Target, coenzyme PQQ synthesis protein D (PqqD) from Sphingomonadaceae: MIVRKQGDWLTASVGDEVLMMSADHGTYVGLNAVGARIWTLLDEIDDREDLCARLCEEFTVTPEVCAREVTMFLDALAAQGAIISEPSGGRSP

Starting binder, a nanobody (VHH): QLQLVESGGGLVQAGGSMRLSCAASRNIEFIETGWHRQAPGKQRELVAKILFFITIFADSVKGRFTISRDNTKNTVYLQMNSLKVEDTAVYYCAADDKSIGQYYWGQGTQVTVSS

The predicted pose of the binder on its target:
Amino acid sequence: MIVRKQGDWLTASVGDEVLMMSADHGTYVGLNAVGARIWTLLDEIDDREDLCARLCEEFTVTPEVCAREVTMFLDALAAQGAIISEPSGGRSP
Amino acid sequence: QLQLVESGGGLVQAGGSMRLSCAASRNIEFIETGWHRQAPGKQRELVAKILFFITIFADSVKGRFTISRDNTKNTVYLQMNSLKVEDTAVYYCAADDKSIGQYYWGQGTQVTVSS
Repeated sequence: MIVRKQGDWLTASVGDEVLMMSADHGTYVGLNAVGARIWTLLDEIDDREDLCARLCEEFTVTPEVCAREVTMFLDALAAQGAIISEPSGGRSP
Repeated sequence: QLQLVESGGGLVQAGGSMRLSCAASRNIEFIETGWHRQAPGKQRELVAKILFFITIFADSVKGRFTISRDNTKNTVYLQMNSLKVEDTAVYYCAADDKSIGQYYWGQGTQVTVSS
């Protein structure tokens, strides 16, 4: 599963957290330290499984919990229009 | 079934702070939870919601409110700072369990901001 950033988001760092704002929505999005790190990693890693592997290295978390929490986090970002998901490798059923 | 019970509302002066709590009857770790509010004569609107590493806020509360969750207590908190008269509303806790397609509401707690 390929994940890419999308949308016109203005971002600002507040400590190790990130605030994201879009002119198209009456909301703004806060990412805590972990969420902000994931947001940064999306500039380097576009494969969901590779993203989870990197996060397991960086944080003390089991692969099962990491996969579930990252999936739900990415789905929440997609619901806000901040990312889009595509089949990986161009070959996905 | 998930029950949500709000507490912490009341009367506060403009510029003041208040903390709302929402106690859930079971684990909410994998459930998106948050707060909506309804002012007199207005539609209910999102205030804030939280899931894992992401929080979402209405633009009207930008920089003044924070949301947090204590999974060991199954409780979601809304910290409201720099309160304005316009923040006067009934605040509702909400939970969206997307794994089963169920949406839950609390009974609401009144927050009144006086000038």

The site on PqqD is an exposed strand beside a largely hydrophobic patch between helices. The nanobody reaches it mainly through CDR2, the second of its three binding loops. Residues are numbered sequentially along each chain, not by an antibody scheme.

Binder Phe53, Thr55, Phe57 and Asp59 form backbone hydrogen bonds with target Asn32, Gly30, Tyr28 and Gly26, respectively, much as neighboring strands do in a sheet. The side chains of binder Phe53 and Ile54 sit in the hydrophobic patch, while binder Phe30, Leu51 and Phe52 gather around target Met72.

Every outcome here reflects how a structure prediction model sees the interface, so neither structures nor results are laboratory measurements. Each mutant is made from the baseline, the best design so far, and compared with it. All substitutions are in the binder.

Problem: What happens when Thr55 goes to Asp and Phe57 to His, both in CDR2?

Solution: Predicted binding is weaker, and the starting design remains the baseline. The original residues pair with the target strand at Gly30 and Tyr28, with Thr55 adding a side-chain hydrogen bond and Phe57 resting against Tyr28. The mutant cannot be placed reliably. A new charge and a more polar ring may each disturb this pairing.

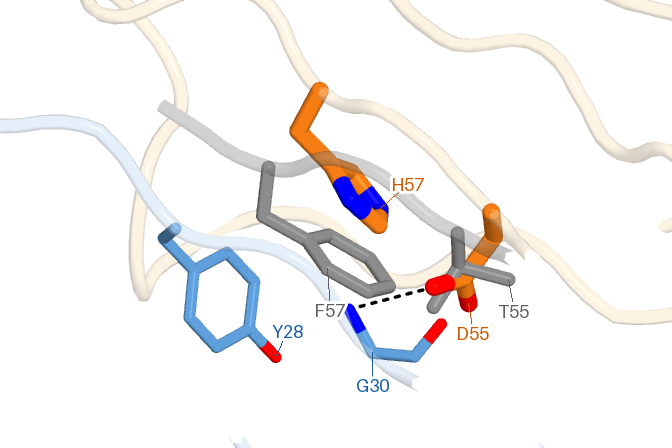
Thr55 to Asp and Phe57 to His near target Tyr28 and Gly30, with old side chains gray, new ones orange and target residues blue. Here and below, any dashes link polar atoms that lie close in one sampled model; a bond that most other predictions lack is treated as absent in the text.

Problem: How does Phe30 to Tyr, in CDR1, fare?

Solution: Predicted binding is much stronger, and this mutant becomes the baseline. Like Phe, Tyr lies against target Arg68, Glu69 and Met72, but it also hydrogen bonds to Glu69. Elsewhere, binder Asp59 gains contact with target Thr27. The likely advantage is that the ring keeps its packing while the added hydroxyl finds a partner on the charged helix surface.

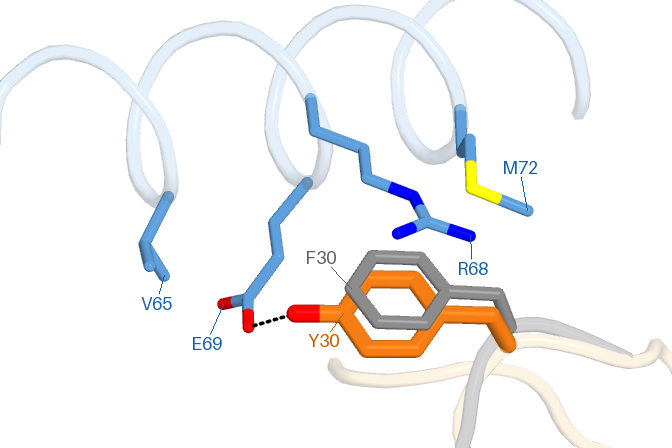
Phe30 to Tyr beside target Val65, Arg68, Glu69 and Met72.

Problem: What about Tyr30 to Ile together with Ile56 to Thr in CDR2?

Solution: Computed binding goes down sharply. In the baseline, Tyr30 bonds to target Glu69, and Ile56 touches target Thr27 and Gln80. The mutant's contacts are uncertain, but Ile offers neither ring nor hydroxyl, and Thr makes position 56 more polar. Either could contribute.

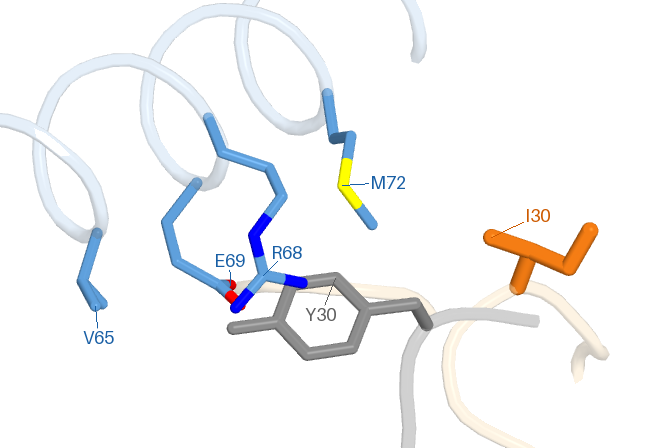
Tyr30 to Ile beside target Arg68, Glu69 and Met72.

Problem: What follows from Tyr30 to Phe with Ile56 to Asn?

Solution: Predicted binding is greatly reduced, and no dependable arrangement emerges. Returning to Phe gives up the hydroxyl that reaches target Glu69, undoing the earlier gain. Asn may also be a poor replacement for the hydrocarbon lying against target Thr27 and Gln80.

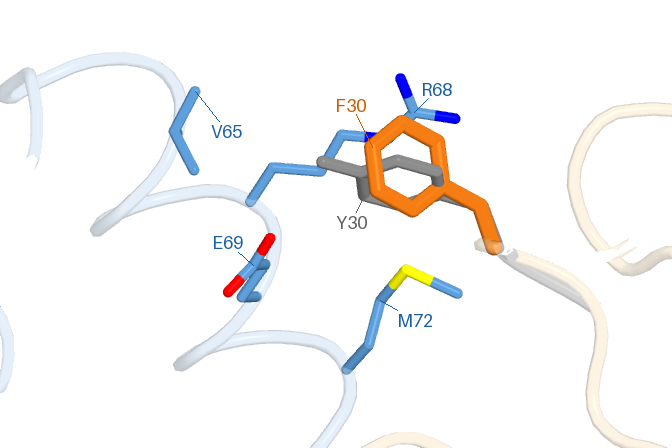
Tyr30 to Phe, overlaid on the baseline pose, with target Arg68, Glu69 and Met72.

Problem: How do Tyr30 to Trp and, in CDR2, Leu51 to Ile work together?

Solution: The pair is computed to be strongly unfavorable. Both original residues touch target Met72, and where their replacements settle is unclear. Trp is bulkier than Tyr and lacks its hydroxyl, while Ile branches closer to the backbone than Leu, so shape may matter as much as hydrophobicity.

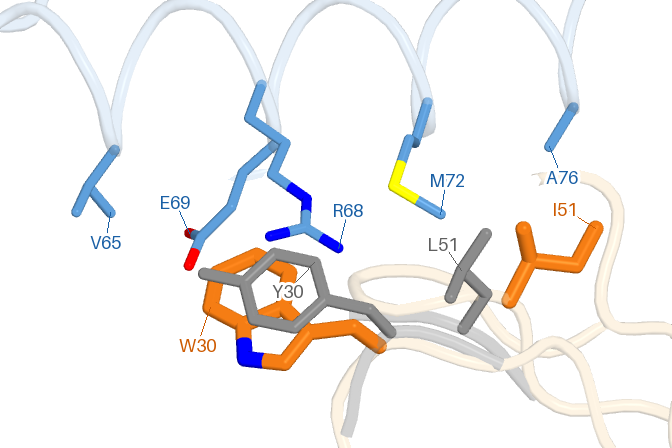
Tyr30 to Trp and Leu51 to Ile, overlaid on the baseline pose, with target Glu69, Met72 and Ala76.

Problem: What does Leu51 to Phe do alone?

Solution: Predicted binding is far weaker. Leu51 rests on target Met72, whereas with Phe the model finds no convincing fit. This substitution alone accounts for the loss, perhaps because a rigid ring needs more room than the helix surface allows.

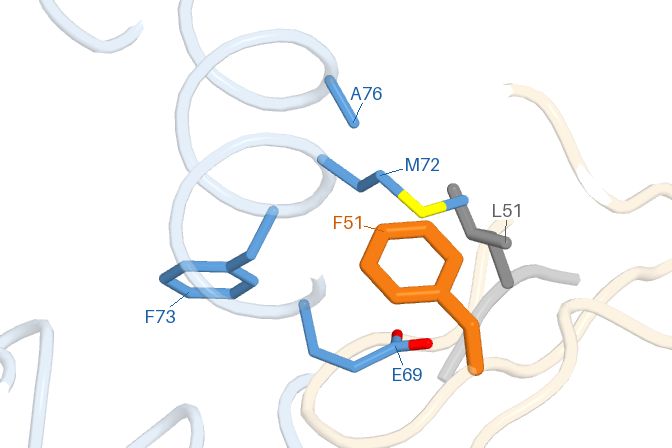
Leu51 to Phe near target Glu69, Met72, Phe73 and Ala76.

Problem: What if Phe52 goes to Tyr and Ile54 to Val, both in CDR2?

Solution: Computed binding drops steeply, leaving the geometry unresolved. Phe52 contacts target Glu69 and Met72, while Ile54 nestles among target Val29, Leu31, Phe73, Ala76 and Leu77. Val may underfill that hydrophobic pocket, though the added hydroxyl at position 52 could also be responsible.

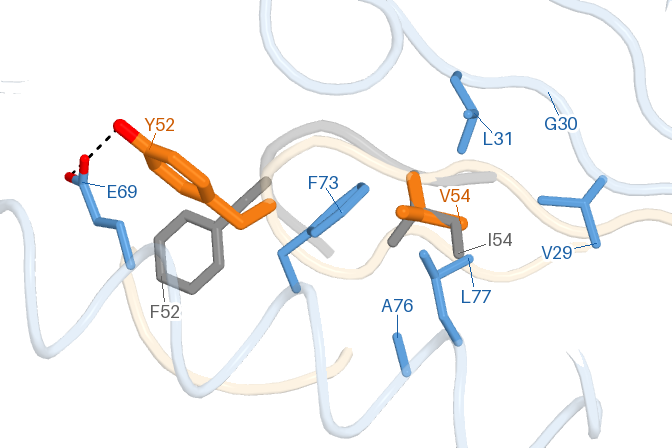
Ile54 to Val and Phe52 to Tyr among target Val29, Leu31, Glu69 and Phe73.

Problem: How does the design respond to Ile54 to Met plus Ile56 to Ser?

Solution: Predicted binding is greatly reduced, with no trustworthy picture of the new contacts. Flexible Met may fit the pocket around target Leu31 and Phe73 less well than branched Ile. Ser, meanwhile, has little surface to offer target Thr27 and Gln80. Their effects cannot be separated.

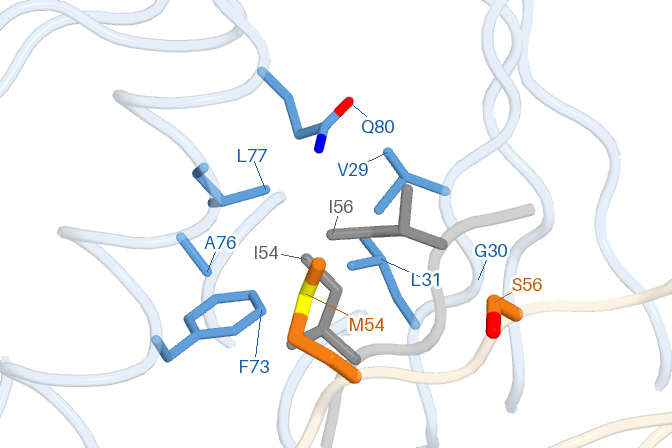
Ile54 to Met and Ile56 to Ser near target Val29, Leu31, Phe73 and Gln80.

Problem: What comes of pairing Phe52 to Tyr with Phe57 to Leu?

Solution: This combination is computed to be highly unfavorable, and its placement is doubtful. Leu removes the aromatic ring that meets target Tyr28, while Tyr adds a hydroxyl to the ring beside target Glu69 and Met72. Tyr52 again accompanies a loss, which casts suspicion on it without isolating it.

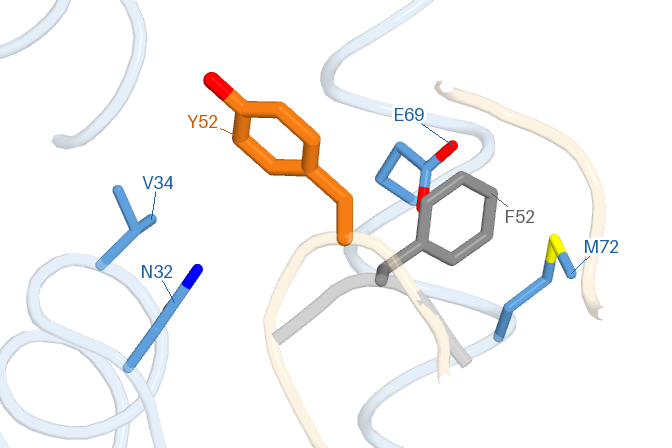
Phe52 to Tyr near target Asn32, Val34, Glu69 and Met72.

Problem: And Tyr30 to Phe with Phe57 to Leu?

Solution: Predicted binding is much weaker, and the complex is poorly defined. Losing the Tyr30 hydrogen bond to target Glu69 could explain much of this, so the mutant says little about whether Leu can replace Phe against target Tyr28.

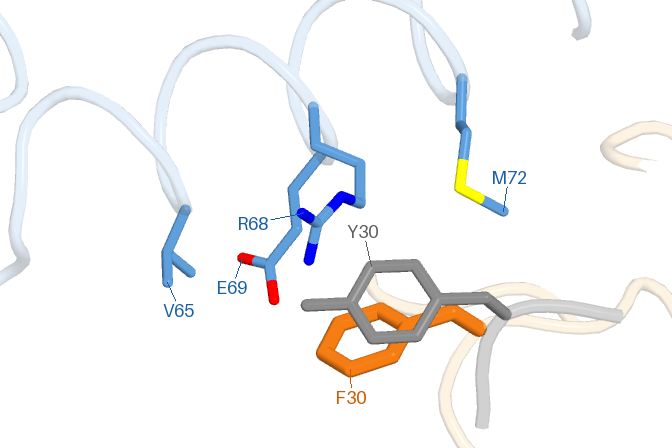
Tyr30 to Phe beside target Val65, Arg68, Glu69 and Met72.

Problem: What is the effect of Tyr30 to Asp with Thr55 to Ser?

Solution: Computed binding goes far down, without a reliable structure to inspect. Asp replaces the ring beside target Glu69 with a negative charge, inviting repulsion. Thr55 pairs with target Gly30 through its backbone, which Ser could do in principle, although it favors strands less.

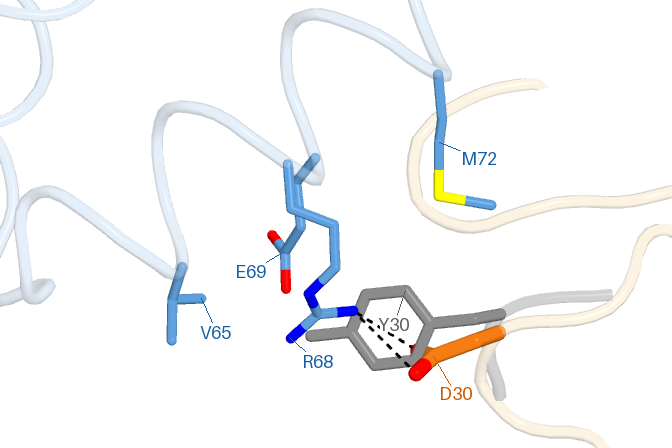
Tyr30 to Asp beside target Arg68, Glu69 and Met72.

Problem: How does Thr55 to His fare by itself?

Solution: Predicted binding is sharply reduced. The baseline's backbone bond to target Gly30 needs no particular side chain, and the mutant's position is uncertain, so contacts do not explain the result. Possibly Thr supports the extended backbone better, or the His ring fits awkwardly.

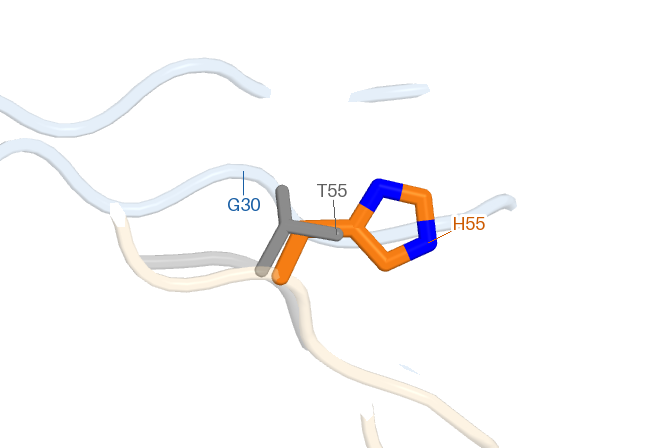
Thr55 to His next to target Gly30.

Problem: What happens with Leu51 to Trp and Phe52 to Asn?

Solution: Together they are computed to be very unfavorable, and the binder has no clear seat on the target. Both original side chains cover target Met72. Trp may crowd position 51, as suspected for Phe, while Asn removes much of the hydrophobic surface at position 52.

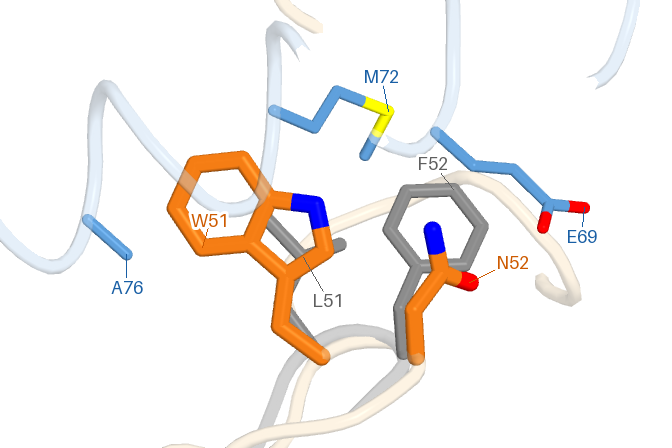
Phe52 to Asn and Leu51 to Trp near target Glu69, Met72 and Ala76.

Problem: What does Phe53 to Ser, in CDR2, change?

Solution: Predicted binding is far weaker. Phe53 fits among target Asn32, Val34, Gly35, Ile38, Glu69 and Phe73. Ser keeps the backbone hydrogen bond to Asn32 but otherwise touches only Val34. Backbone pairing apparently cannot compensate for a mostly vacant pocket.

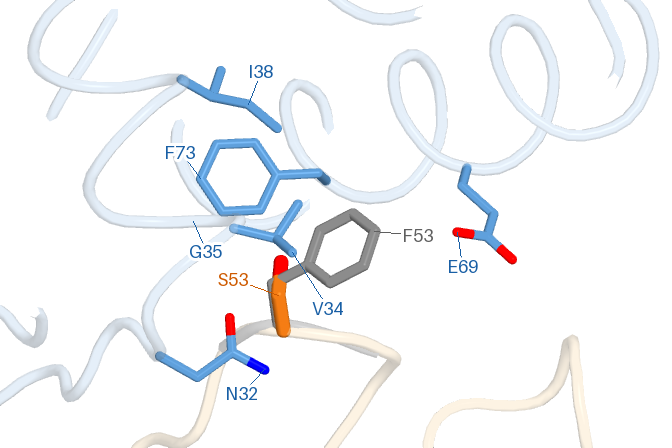
Phe53 to Ser among target Asn32, Val34, Ile38 and Phe73.

Problem: What about Phe53 to Asn?

Solution: Computed binding goes down, though less severely than with Ser. Asn retains the backbone bond and contacts with target Asn32, Val34 and Phe73. Its side chain also hydrogen bonds to Asn32, as does the backbone of binder Phe52. These additions seem insufficient to offset lost contact with target Gly35, Ile38 and Glu69.

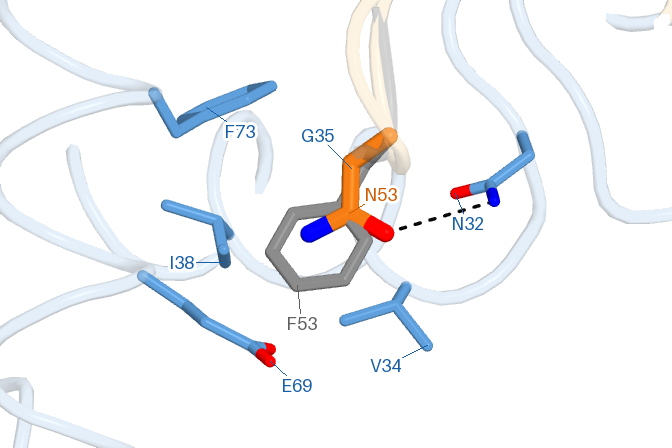
Phe53 to Asn among target Asn32, Val34, Ile38 and Phe73.

Problem: How does Tyr30 to Asp behave alone?

Solution: Predicted binding is greatly reduced, so Asp30 is costly even without Ser55. Its contacts cannot be read with confidence. A short carboxylate probably cannot reproduce the ring's contact with target Arg68, Glu69 and Met72, and it may repel Glu69.

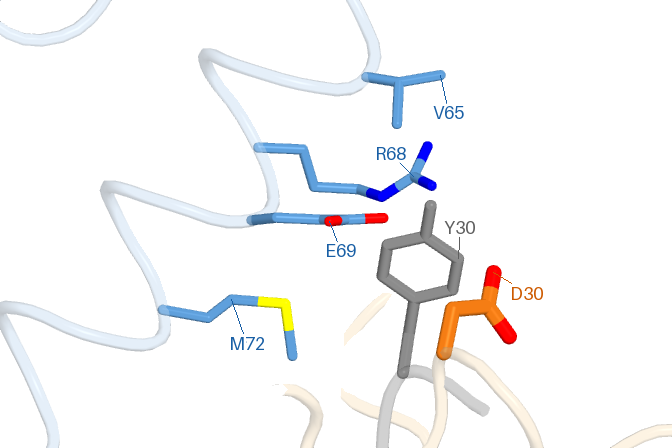
Tyr30 to Asp beside target Val65, Arg68, Glu69 and Met72.

Problem: What results from Phe52 to Met with Ile56 to Val?

Solution: Predicted binding is improved, and both substitutions join Tyr30 in the baseline. Met52 touches target Glu69 and Met72 as Phe did, and Val56 keeps the contacts with target Thr27 and Gln80. The unchanged partners do not explain the gain. Slimmer hydrophobic side chains may fit more comfortably, but neither substitution can be credited alone.

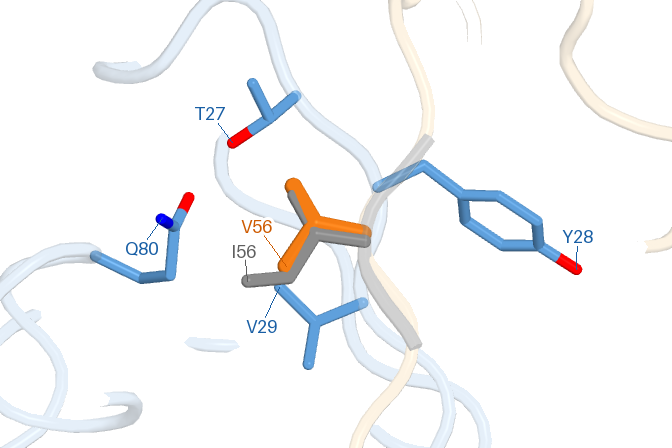
Ile56 to Val near target Thr27, Tyr28, Val29 and Gln80.

Problem: What happens when Met52 goes to Leu and Thr55 to Arg?

Solution: Computed binding goes up, and both substitutions are kept. Leu52 preserves contact with target Glu69 and Met72. Arg55 gives up Thr's side-chain hydrogen bond to target Gly30, retains the backbone pairing and forms a salt bridge with target Glu17. That charge pairing is a plausible source of the gain, though Leu may contribute too.

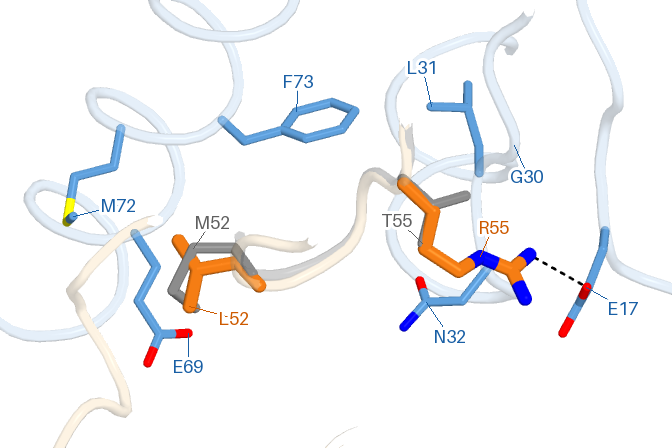
Thr55 to Arg and Met52 to Leu with target Glu17, Gly30, Glu69 and Met72.

That mutant is the best design overall: QLQLVESGGGLVQAGGSMRLSCAASRNIEYIETGWHRQAPGKQRELVAKILLFIRVFADSVKGRFTISRDNTKNTVYLQMNSLKVEDTAVYYCAADDKSIGQYYWGQGTQVTVSS

It differs from the start by Phe30 to Tyr, Phe52 to Leu, Thr55 to Arg and Ile56 to Val. Its predicted binding is much stronger, and its interface is modelled with confidence. In this complex, binder Tyr30 hydrogen bonds to both Arg68 and Glu69 of the target.

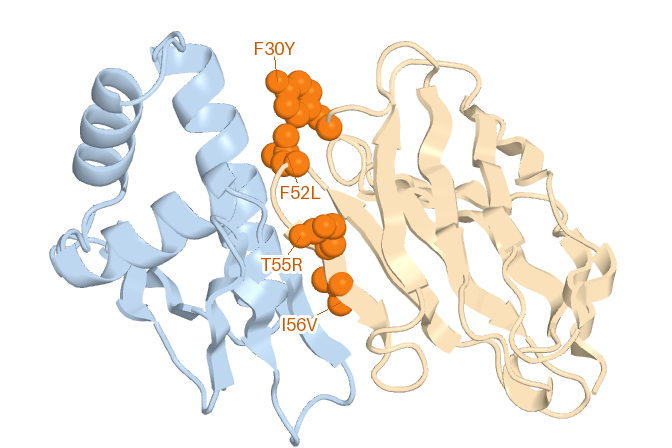
The whole final complex, with the target pale blue, the binder pale orange and side chains that differ from the start as orange spheres.

For this target, the predictions favor a binder that pairs its backbone along PqqD from Gly26 to Asn32 and fills the adjacent hydrophobic patch. Binder position 53 prefers the large Phe ring to small polar residues, even one that adds hydrogen bonds. Ile54 in the neighboring pocket and Phe57 against target Tyr28 look worth keeping, although their replacements appear only in double mutants. Binder framework residues Asp59, Lys62 and Gly63 extend the interface but are never varied.

Along the target helix carrying Glu69 and Met72, the predictions favor Tyr at binder position 30, combining a ring with a hydrogen bond donor, and Leu at 51. The best combinations also have a medium-sized hydrophobic residue at 52, compact Val at 56, and Arg at 55 within reach of target Glu17, with the caveat that these arrive in pairs. The clearest things to avoid are Asp at 30, a bulky ring at 51, a small polar side chain at 53 and His at 55.